# Substitutions in a minibinder against an FHA domain-containing protein

The target was an FHA domain-containing protein from a Cytophagales bacterium.

Target sequence: MYHDLYQETSRQMKNHAWEEVEIALPDGTLEEKKDWRLYWNRGWSRFHLDRQEEALADMLGALKHTQESKDRATCLTFAGIVGLALGRYEASVNYFMQSLSLEDRAMTRKHLALAYQEQGATEAAERIHQAGLKKYPKDRERLAAYGDFLLDQGRIEEALEIQGQLKGKS

Starting binder sequence: NDDDDDDENRKIVREEFKKIARQKQAVRRRYRRARRTGDPKGFNFLDFLAIMKKLQKKALRILQLL

A model of the two together, with the target as the first chain:
Amino acid sequence: MYHDLYQETSRQMKNHAWEEVEIALPDGTLEEKKDWRLYWNRGWSRFHLDRQEEALADMLGALKHTQESKDRATCLTFAGIVGLALGRYEASVNYFMQSLSLEDRAMTRKHLALAYQEQGATEAAERIHQAGLKKYPKDRERLAAYGDFLLDQGRIEEALEIQGQLKGKS
Amino acid sequence: NDDDDDDENRKIVREEFKKIARQKQAVRRRYRRARRTGDPKGFNFLDFLAIMKKLQKKALRILQLL
């Protein structure tokens, strides 16, 4: 038996029970609890249900209730990801940039670069990857993401060079 | 001999990377088309991300030949 709503809805999400999460988390409950994690759980579940506008609203609601910078960074990154799905590239870039100013996460840089790439701003996308690797030159996730970007651009030899650095480190 | 095997493996990996790059471009075109036509149930953003992640993992597995 789960002791609180966060643990129960997180279990439901792990089981892909997206609609059950939404039923468990009506607006009144979220307003009462004021727990950013519940907003996030509902938002992500709604995203999987293809309710993108409602998902974005919940990610921003989660952000409103965060107190720690690492939690704010999480909410901003996922708001950015939902924004990408909505085609709101400028807003998503803004969310990702705010997230990076709080926590420099490989996942955030990967999606920020994707946002630029989808707008045809290939040079900006590459600069995002390069800046992350300048800061963390041996980070496996960042190397994989940059190599993947190079593959997207048809730059095969460069992709081999970058992703070859991952050989022997598993 | 080991040098000939290494050269052949590099050639194989290079050709597989070219195939993956073409596949990634095709997936991206499919997603952009799905967005333009307003058919999100046929291929949405999460579907796009999932396939791109699978192609990334494939590239990293193929790299083990080197």

All structures and outcomes here were predicted by computer, and none has been tested by experiment.

Step 1. The starting binder, serving as the parent sequence, received histidine in place of Arg28 and tyrosine in place of Met52. Predicted affinity decreased sharply. Arg28, on the binder's first helix, had formed salt bridges with target Glu118 and Asp152, which the shorter, mostly neutral histidine only grazed. Tyr52, on the second helix, gained a hydrogen bond to Asp152, but binder Arg32 lost its bridge to Glu118. The lost charge pairs probably outweighed the gains.

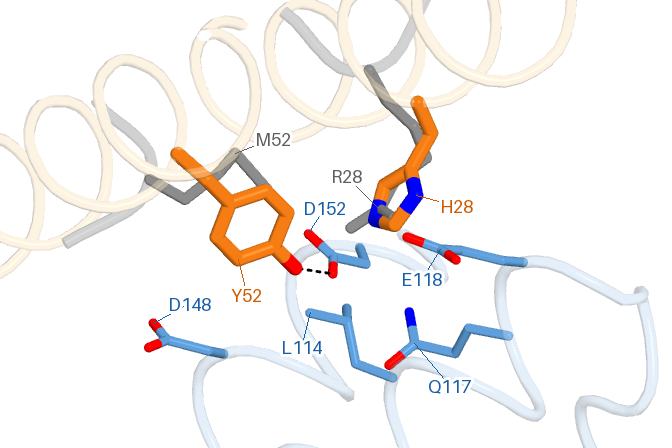
Histidine in place of Arg28 and tyrosine in place of Met52, with old side chains gray, new ones orange, and target residues, including Glu118 and Asp152, blue. Throughout, dashed lines are the polar contacts of just the one model drawn; the text follows the consensus of the predictions, so the two can differ.

Step 2. With glutamate in place of Lys24 and aspartate in place of Arg32, predicted affinity decreased greatly. Lys24 had paired with target Asp148 and Asp152, and Arg32 with target Glu118. The variant could not be placed reliably, but repulsion between these acidic residues and the new negative charges on the first helix was a likely cause.

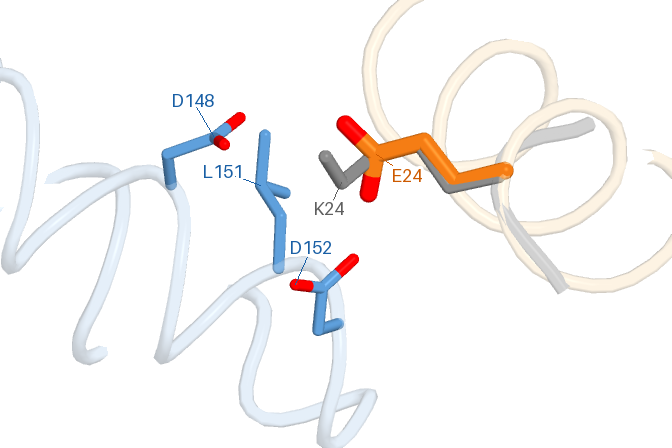
Glutamate in place of Lys24, overlaid on the parent's pose near target Asp148, Leu151 and Asp152.

Step 3. Threonine in place of Val27 and glycine in place of Gln56 brought a large decrease in predicted affinity. Position 27 made no lasting target contact either way. Gln56, on the second helix, had hydrogen-bonded to the backbone of target Ala144 and rested against Asp148. Glycine gave up nearly all of this and may also have loosened the helix, although the two substitutions were not separated.

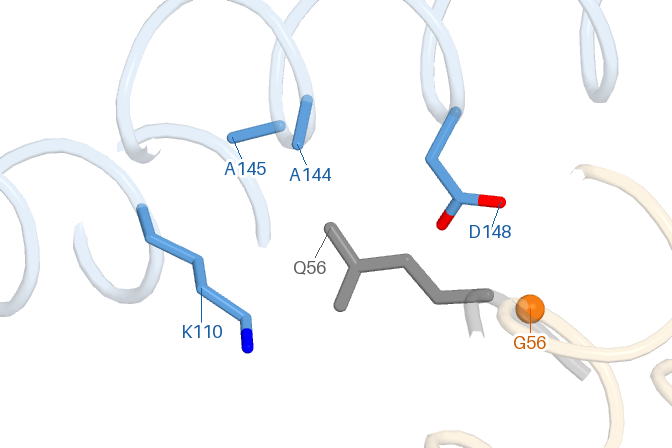
Glycine in place of Gln56, beside target Ala144 and Asp148.

Step 4. Next came glutamate in place of Asp7 and methionine in place of Arg28. Predicted affinity decreased steeply, and no dependable binding position emerged. Since Asp7 had no stable contact with the target, suspicion fell on position 28, where uncharged methionine could not form salt bridges with target Glu118 and Asp152.

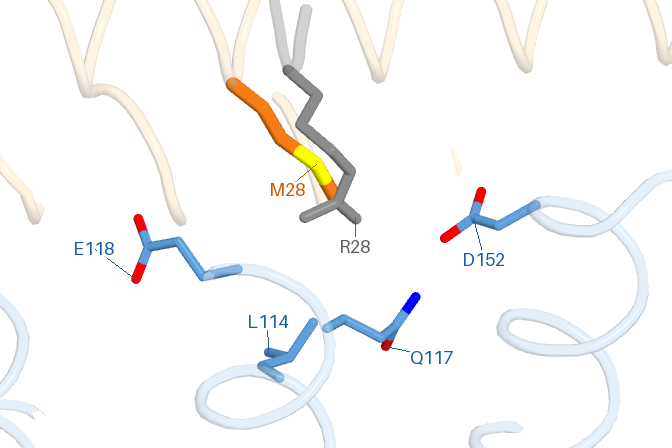
Methionine in place of Arg28, near target Glu118 and Asp152.

Step 5. Leucine in place of Phe17 and histidine in place of Lys18 left predicted affinity about the same. Phe17, on the first helix, had lain against target Leu151, Ala159 and Leu160. Leucine covered much the same hydrophobic patch, exchanging Ala159 for Ile156, while His18 touched target Ile156 as lysine had. Like the earlier substitutions, neither was kept.

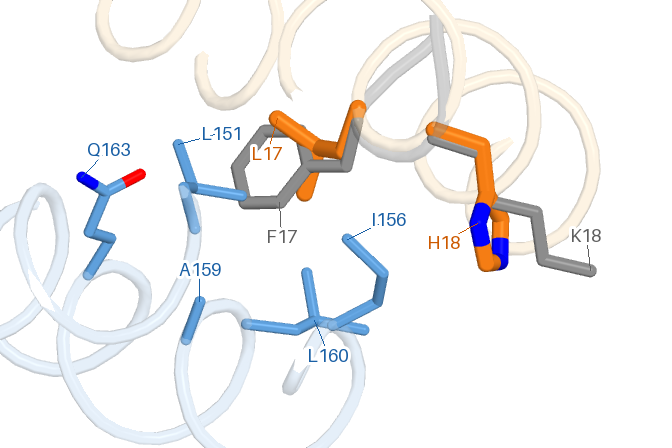
Leucine in place of Phe17 and histidine in place of Lys18, with target Leu151, Ile156 and Leu160.

Step 6. With serine in place of Ala21, predicted affinity decreased sharply. Alanine's methyl group had nestled against target Leu151, whereas serine found no stable contact, and binder Leu60 lost its packing against target Gln163. In this parent sequence, the hydroxyl apparently found no partner on the target to compensate for the lost hydrophobic contact.

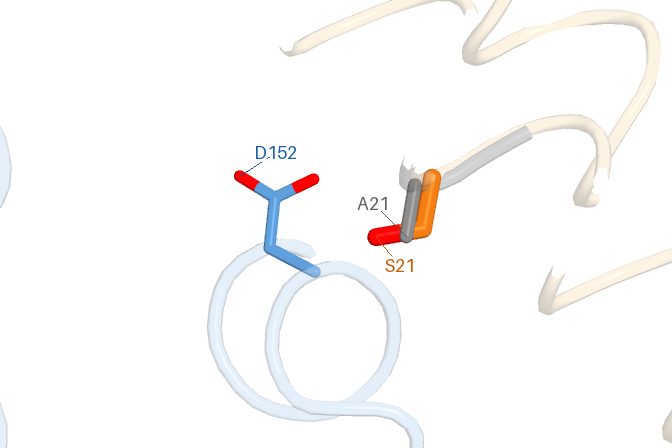
Serine in place of Ala21 near target Asp152, with the parent overlaid on the variant's pose.

Step 7. Arginine in place of Gln56 decreased predicted affinity. It still leaned on target Asp148, but lost the hydrogen bond to the backbone of Ala144 and brought a positive charge close to target Lys110. Packing was also lost between binder Lys24 and target Asp152, and between binder Leu60 and target Gln163. Any of these changes may have contributed.

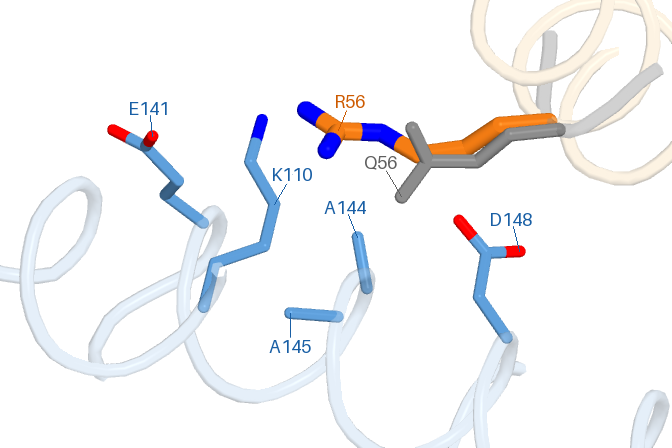
Arginine in place of Gln56, among target Lys110, Ala144 and Asp148.

Step 8. Lysine was tried in place of Phe17, and the decrease in predicted affinity was large. The modelled complex was too uncertain to read contacts from. Given that leucine had been tolerated here, the likely problem was the cost of burying a charge against the hydrophobic target residues Leu151 and Leu160.

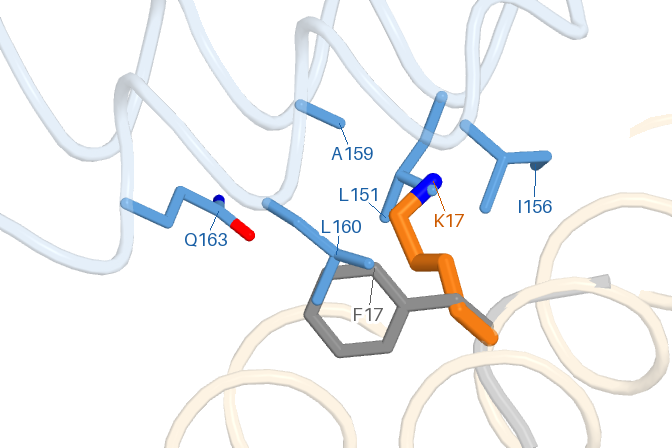
Lysine in place of Phe17, overlaid on the parent's pose near target Leu151, Ala159 and Leu160.

Step 9. Lysine in place of Arg35 made little difference to predicted affinity. Both side chains reached from the first helix to hydrogen-bond with target Tyr89, suggesting that either long, positive donor could serve. The parent sequence retained arginine.

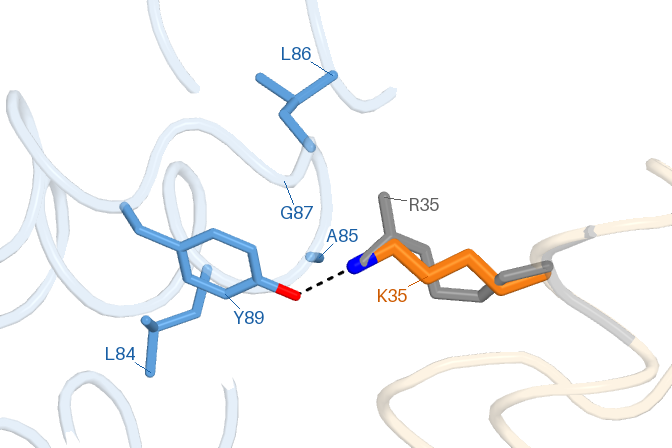
Lysine in place of Arg35, near target Leu84, Ala85 and Tyr89.

Step 10. With histidine in place of Phe45, predicted affinity held steady. Phe45, on the second helix, had sat against target Leu84, Ala85 and Leu114, while the histidine ring met target Phe47 and Ala85. New contacts from binder Val13 to target Leu160 and from binder Leu49 to target His111 may have offset the losses. Phenylalanine stayed.

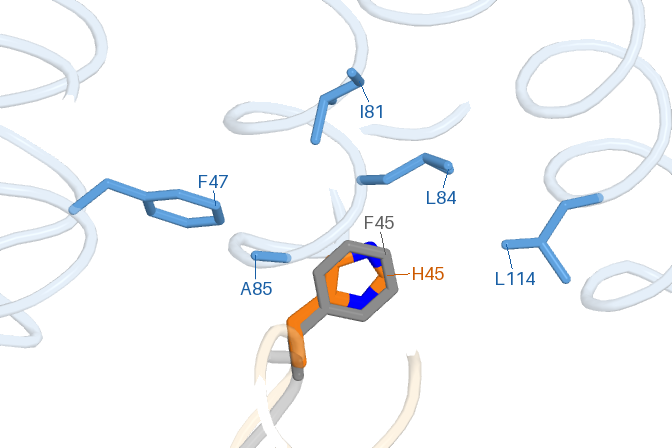
Histidine in place of Phe45, with target Phe47, Leu84, Ala85 and Leu114.

Step 11. Glutamine in place of Lys18 and leucine in place of Gln25 left predicted affinity essentially unchanged, and were not adopted. Glutamine preserved the contact with target Ile156, so the charge at position 18 seemed dispensable. Gln25 had only brushed target Asp152, and little was lost when leucine made no lasting contact.

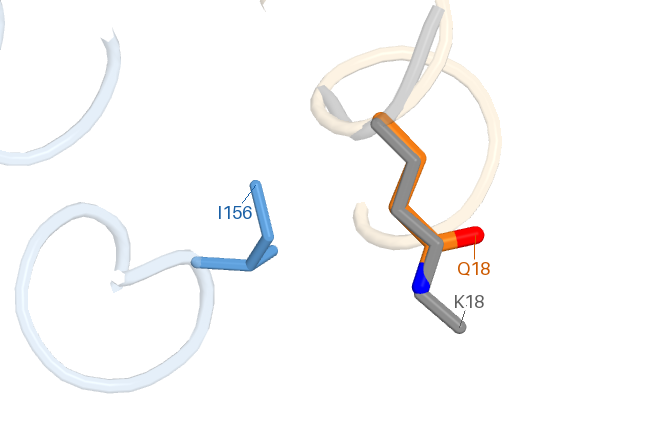
Glutamine in place of Lys18, beside target Ile156.

Step 12. The second helix received leucine in place of Phe45 and valine in place of Leu60, and predicted affinity decreased. Leu45 still met target Leu84 and Ala85 but no longer Leu114. Val60 lost target Gln163 and only skimmed Leu166. Thinner packing at both sites was a plausible cause, though neither substitution could be blamed alone.

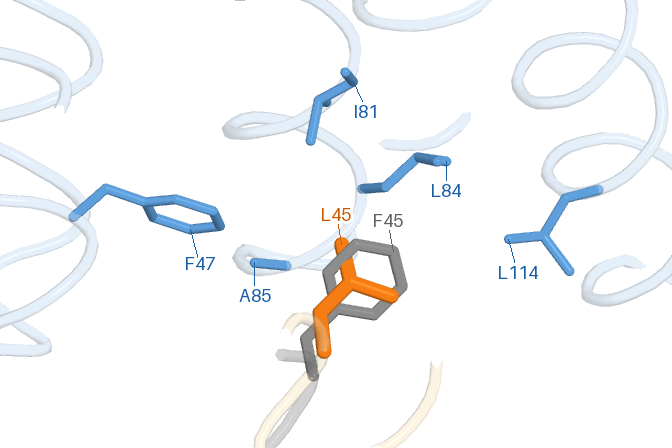
Leucine in place of Phe45, near target Leu84, Ala85 and Leu114.

Step 13. Phenylalanine in place of Tyr31 and valine in place of Arg35 produced a decrease in predicted affinity. Either ring at position 31 made only marginal contact. The likelier cause was valine, whose short, nonpolar side chain could not keep the hydrogen bond to target Tyr89. A new salt bridge from binder Arg10 to target Glu157 did not rescue the variant.

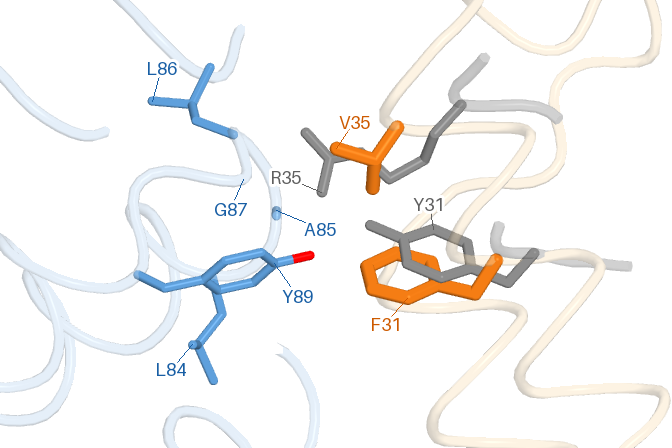
Valine in place of Arg35 and phenylalanine in place of Tyr31, with target Leu84, Gly87 and Tyr89.

Step 14. With alanine in place of Leu63, predicted affinity increased. Near the end of the second helix, leucine had contacted target Gln163 and Gly164, and alanine kept only Gln163. On the first helix, however, Arg10 gained a salt bridge with target Glu157, and both Arg10 and Val13 settled against target Leu160. The smaller side chain may have let this end of the binder seat differently, despite some lost packing at binder Arg14 and Leu60. This variant became the parent sequence.

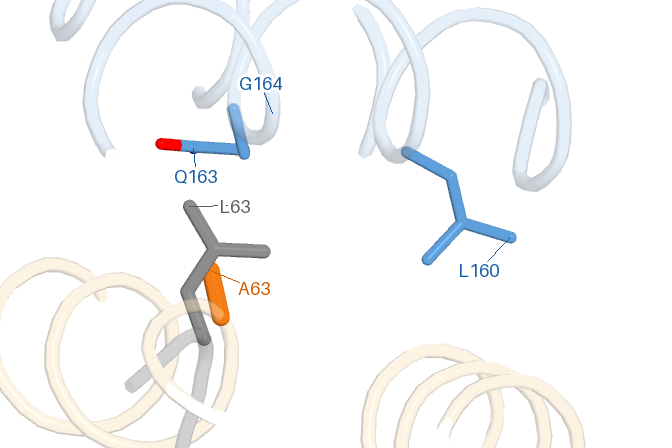
Alanine in place of Leu63, beside target Leu160, Gln163 and Gly164.

Step 15. Arginine in place of Gln56 was tried again, now alongside Ala63, and predicted affinity hardly moved. Glutamine had hydrogen-bonded to target Lys110 and the backbone of Ala144. Arginine lost both bonds, stayed against target Asp148, and again lay near the like charge of Lys110. These contacts did not explain why it was tolerated this time. Glutamine was retained.

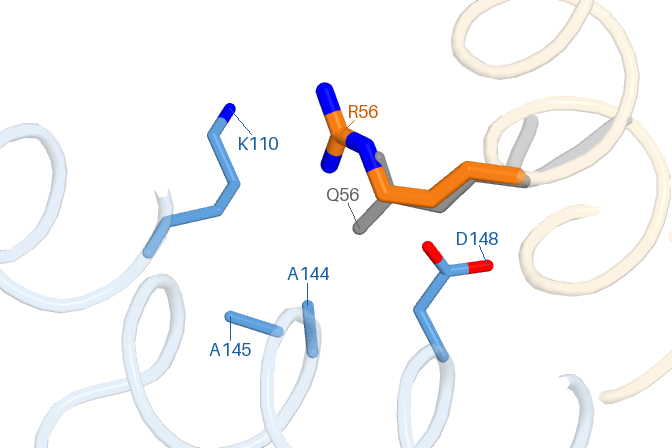
Arginine in place of Gln56, near target Lys110, Ala144 and Asp148.

Step 16. Methionine in place of Leu49 had no appreciable effect on predicted affinity and was not carried forward. Leucine, on the second helix, had only grazed target His111 and Leu114, whereas the longer, flexible methionine pressed against Leu114. Binder Phe45 also gained target Phe47, but Gln56 lost its hydrogen bond to target Lys110, perhaps cancelling the benefit.

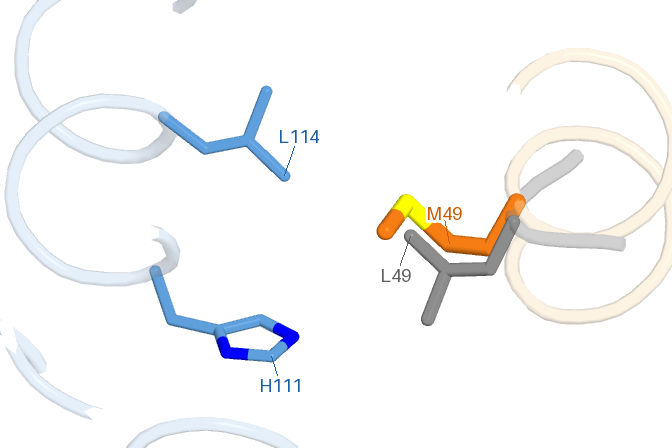
Methionine in place of Leu49, with target His111 and Leu114.

Step 17. With glycine in place of Gln25 and phenylalanine in place of Tyr31, predicted affinity remained level. Both first-helix positions went from faint target contact to nothing consistent, suggesting that they were peripheral. Binder Arg35 picked up hydrogen bonds to the backbone of target Leu84 and Ala85, without net benefit, and the parent sequence stood.

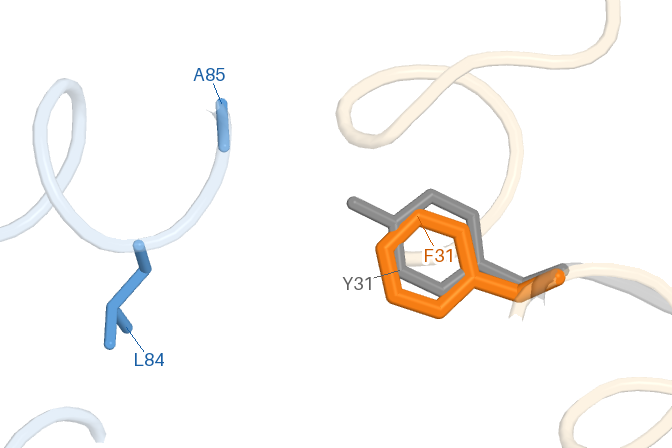
Phenylalanine in place of Tyr31, near target Leu84 and Ala85.

Step 18. Glutamine in place of Phe17 and methionine in place of Phe45 greatly decreased predicted affinity, leaving no trustworthy placement of the binder. Phe17 had covered the target patch around Leu151, Ile156 and Leu160, and Phe45 the one formed by Leu84, Ala85 and Leu114. A polar residue at position 17 was the stronger suspect, given the earlier lysine result, but methionine could have contributed.

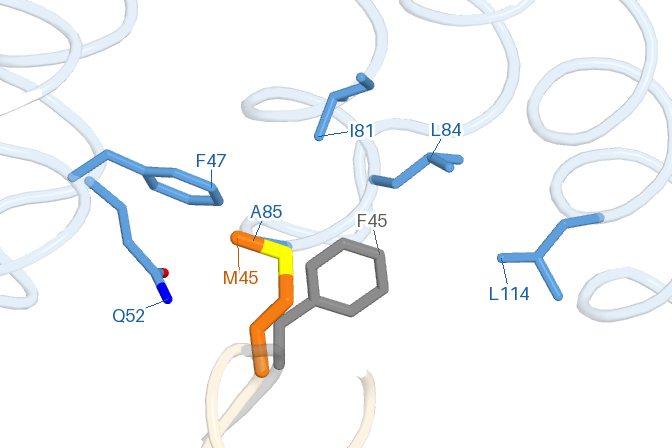
Methionine in place of Phe45, overlaid on the parent's pose near target Leu84, Ala85 and Leu114.

Step 19. The first helix received serine in place of Ala21 and arginine in place of Lys24, and predicted affinity increased. Ala21 had only brushed target Leu151 and Ile156 in this parent sequence, whereas serine rested on Leu151 and hydrogen-bonded to its backbone. Arg24 kept lysine's salt bridges with target Asp148 and Asp152, while binder Arg28 gained packing against target Gln117 and Asp152. Unlike in step 6, the hydroxyl found a partner, possibly helped by Arg24 or Ala63. The gain could not be assigned to either substitution alone, and both were kept.

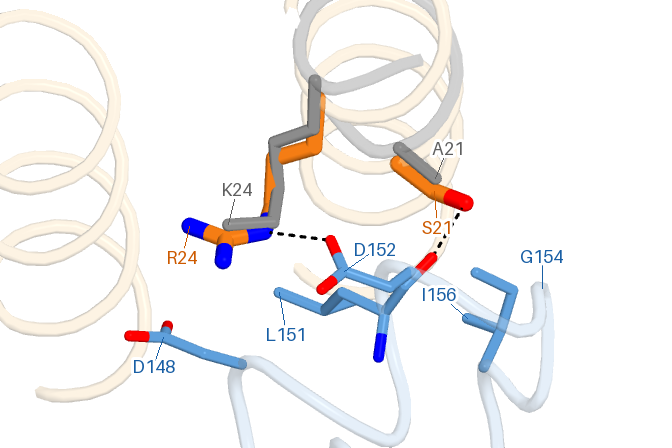
Arginine in place of Lys24 and serine in place of Ala21, with target Asp148, Leu151 and Asp152.

The best design overall carried serine in place of Ala21, arginine in place of Lys24 and alanine in place of Leu63, which together increased predicted affinity over the starting binder.

Final binder sequence: NDDDDDDENRKIVREEFKKISRQRQAVRRRYRRARRTGDPKGFNFLDFLAIMKKLQKKALRIAQLL

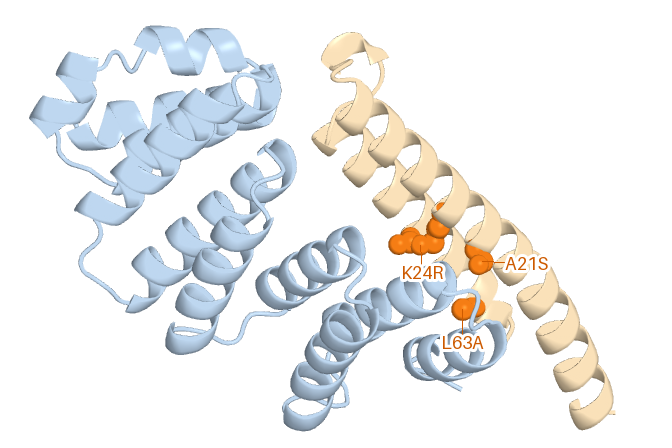
The whole final complex, with the target pale blue, the binder pale orange and the substituted side chains as orange spheres.

For this target, the predictions favored long, positive side chains at binder positions 24, 28 and 32, facing target Glu118, Asp148 and Asp152, with binder Arg10 and Arg14 pairing with target Glu157. They also favored a bulky hydrophobic residue at position 17 against target Leu151 and Leu160, and arginine or lysine at position 35 for target Tyr89. Position 21 suited alanine, or serine when accompanied by Arg24 and Ala63.

On the second helix, the modelled preference was for a ring at position 45 near target Ala85, glutamine at position 56 beside target Asp148, and a small residue at position 63. Binder Leu46 and Phe48 supplied further packing but were never varied. The predictions argued against removing or reversing the central positive charges, placing a charged or polar residue at position 17, and, less certainly, trading the hydrogen-bonding side chains at positions 35 and 56 for short ones.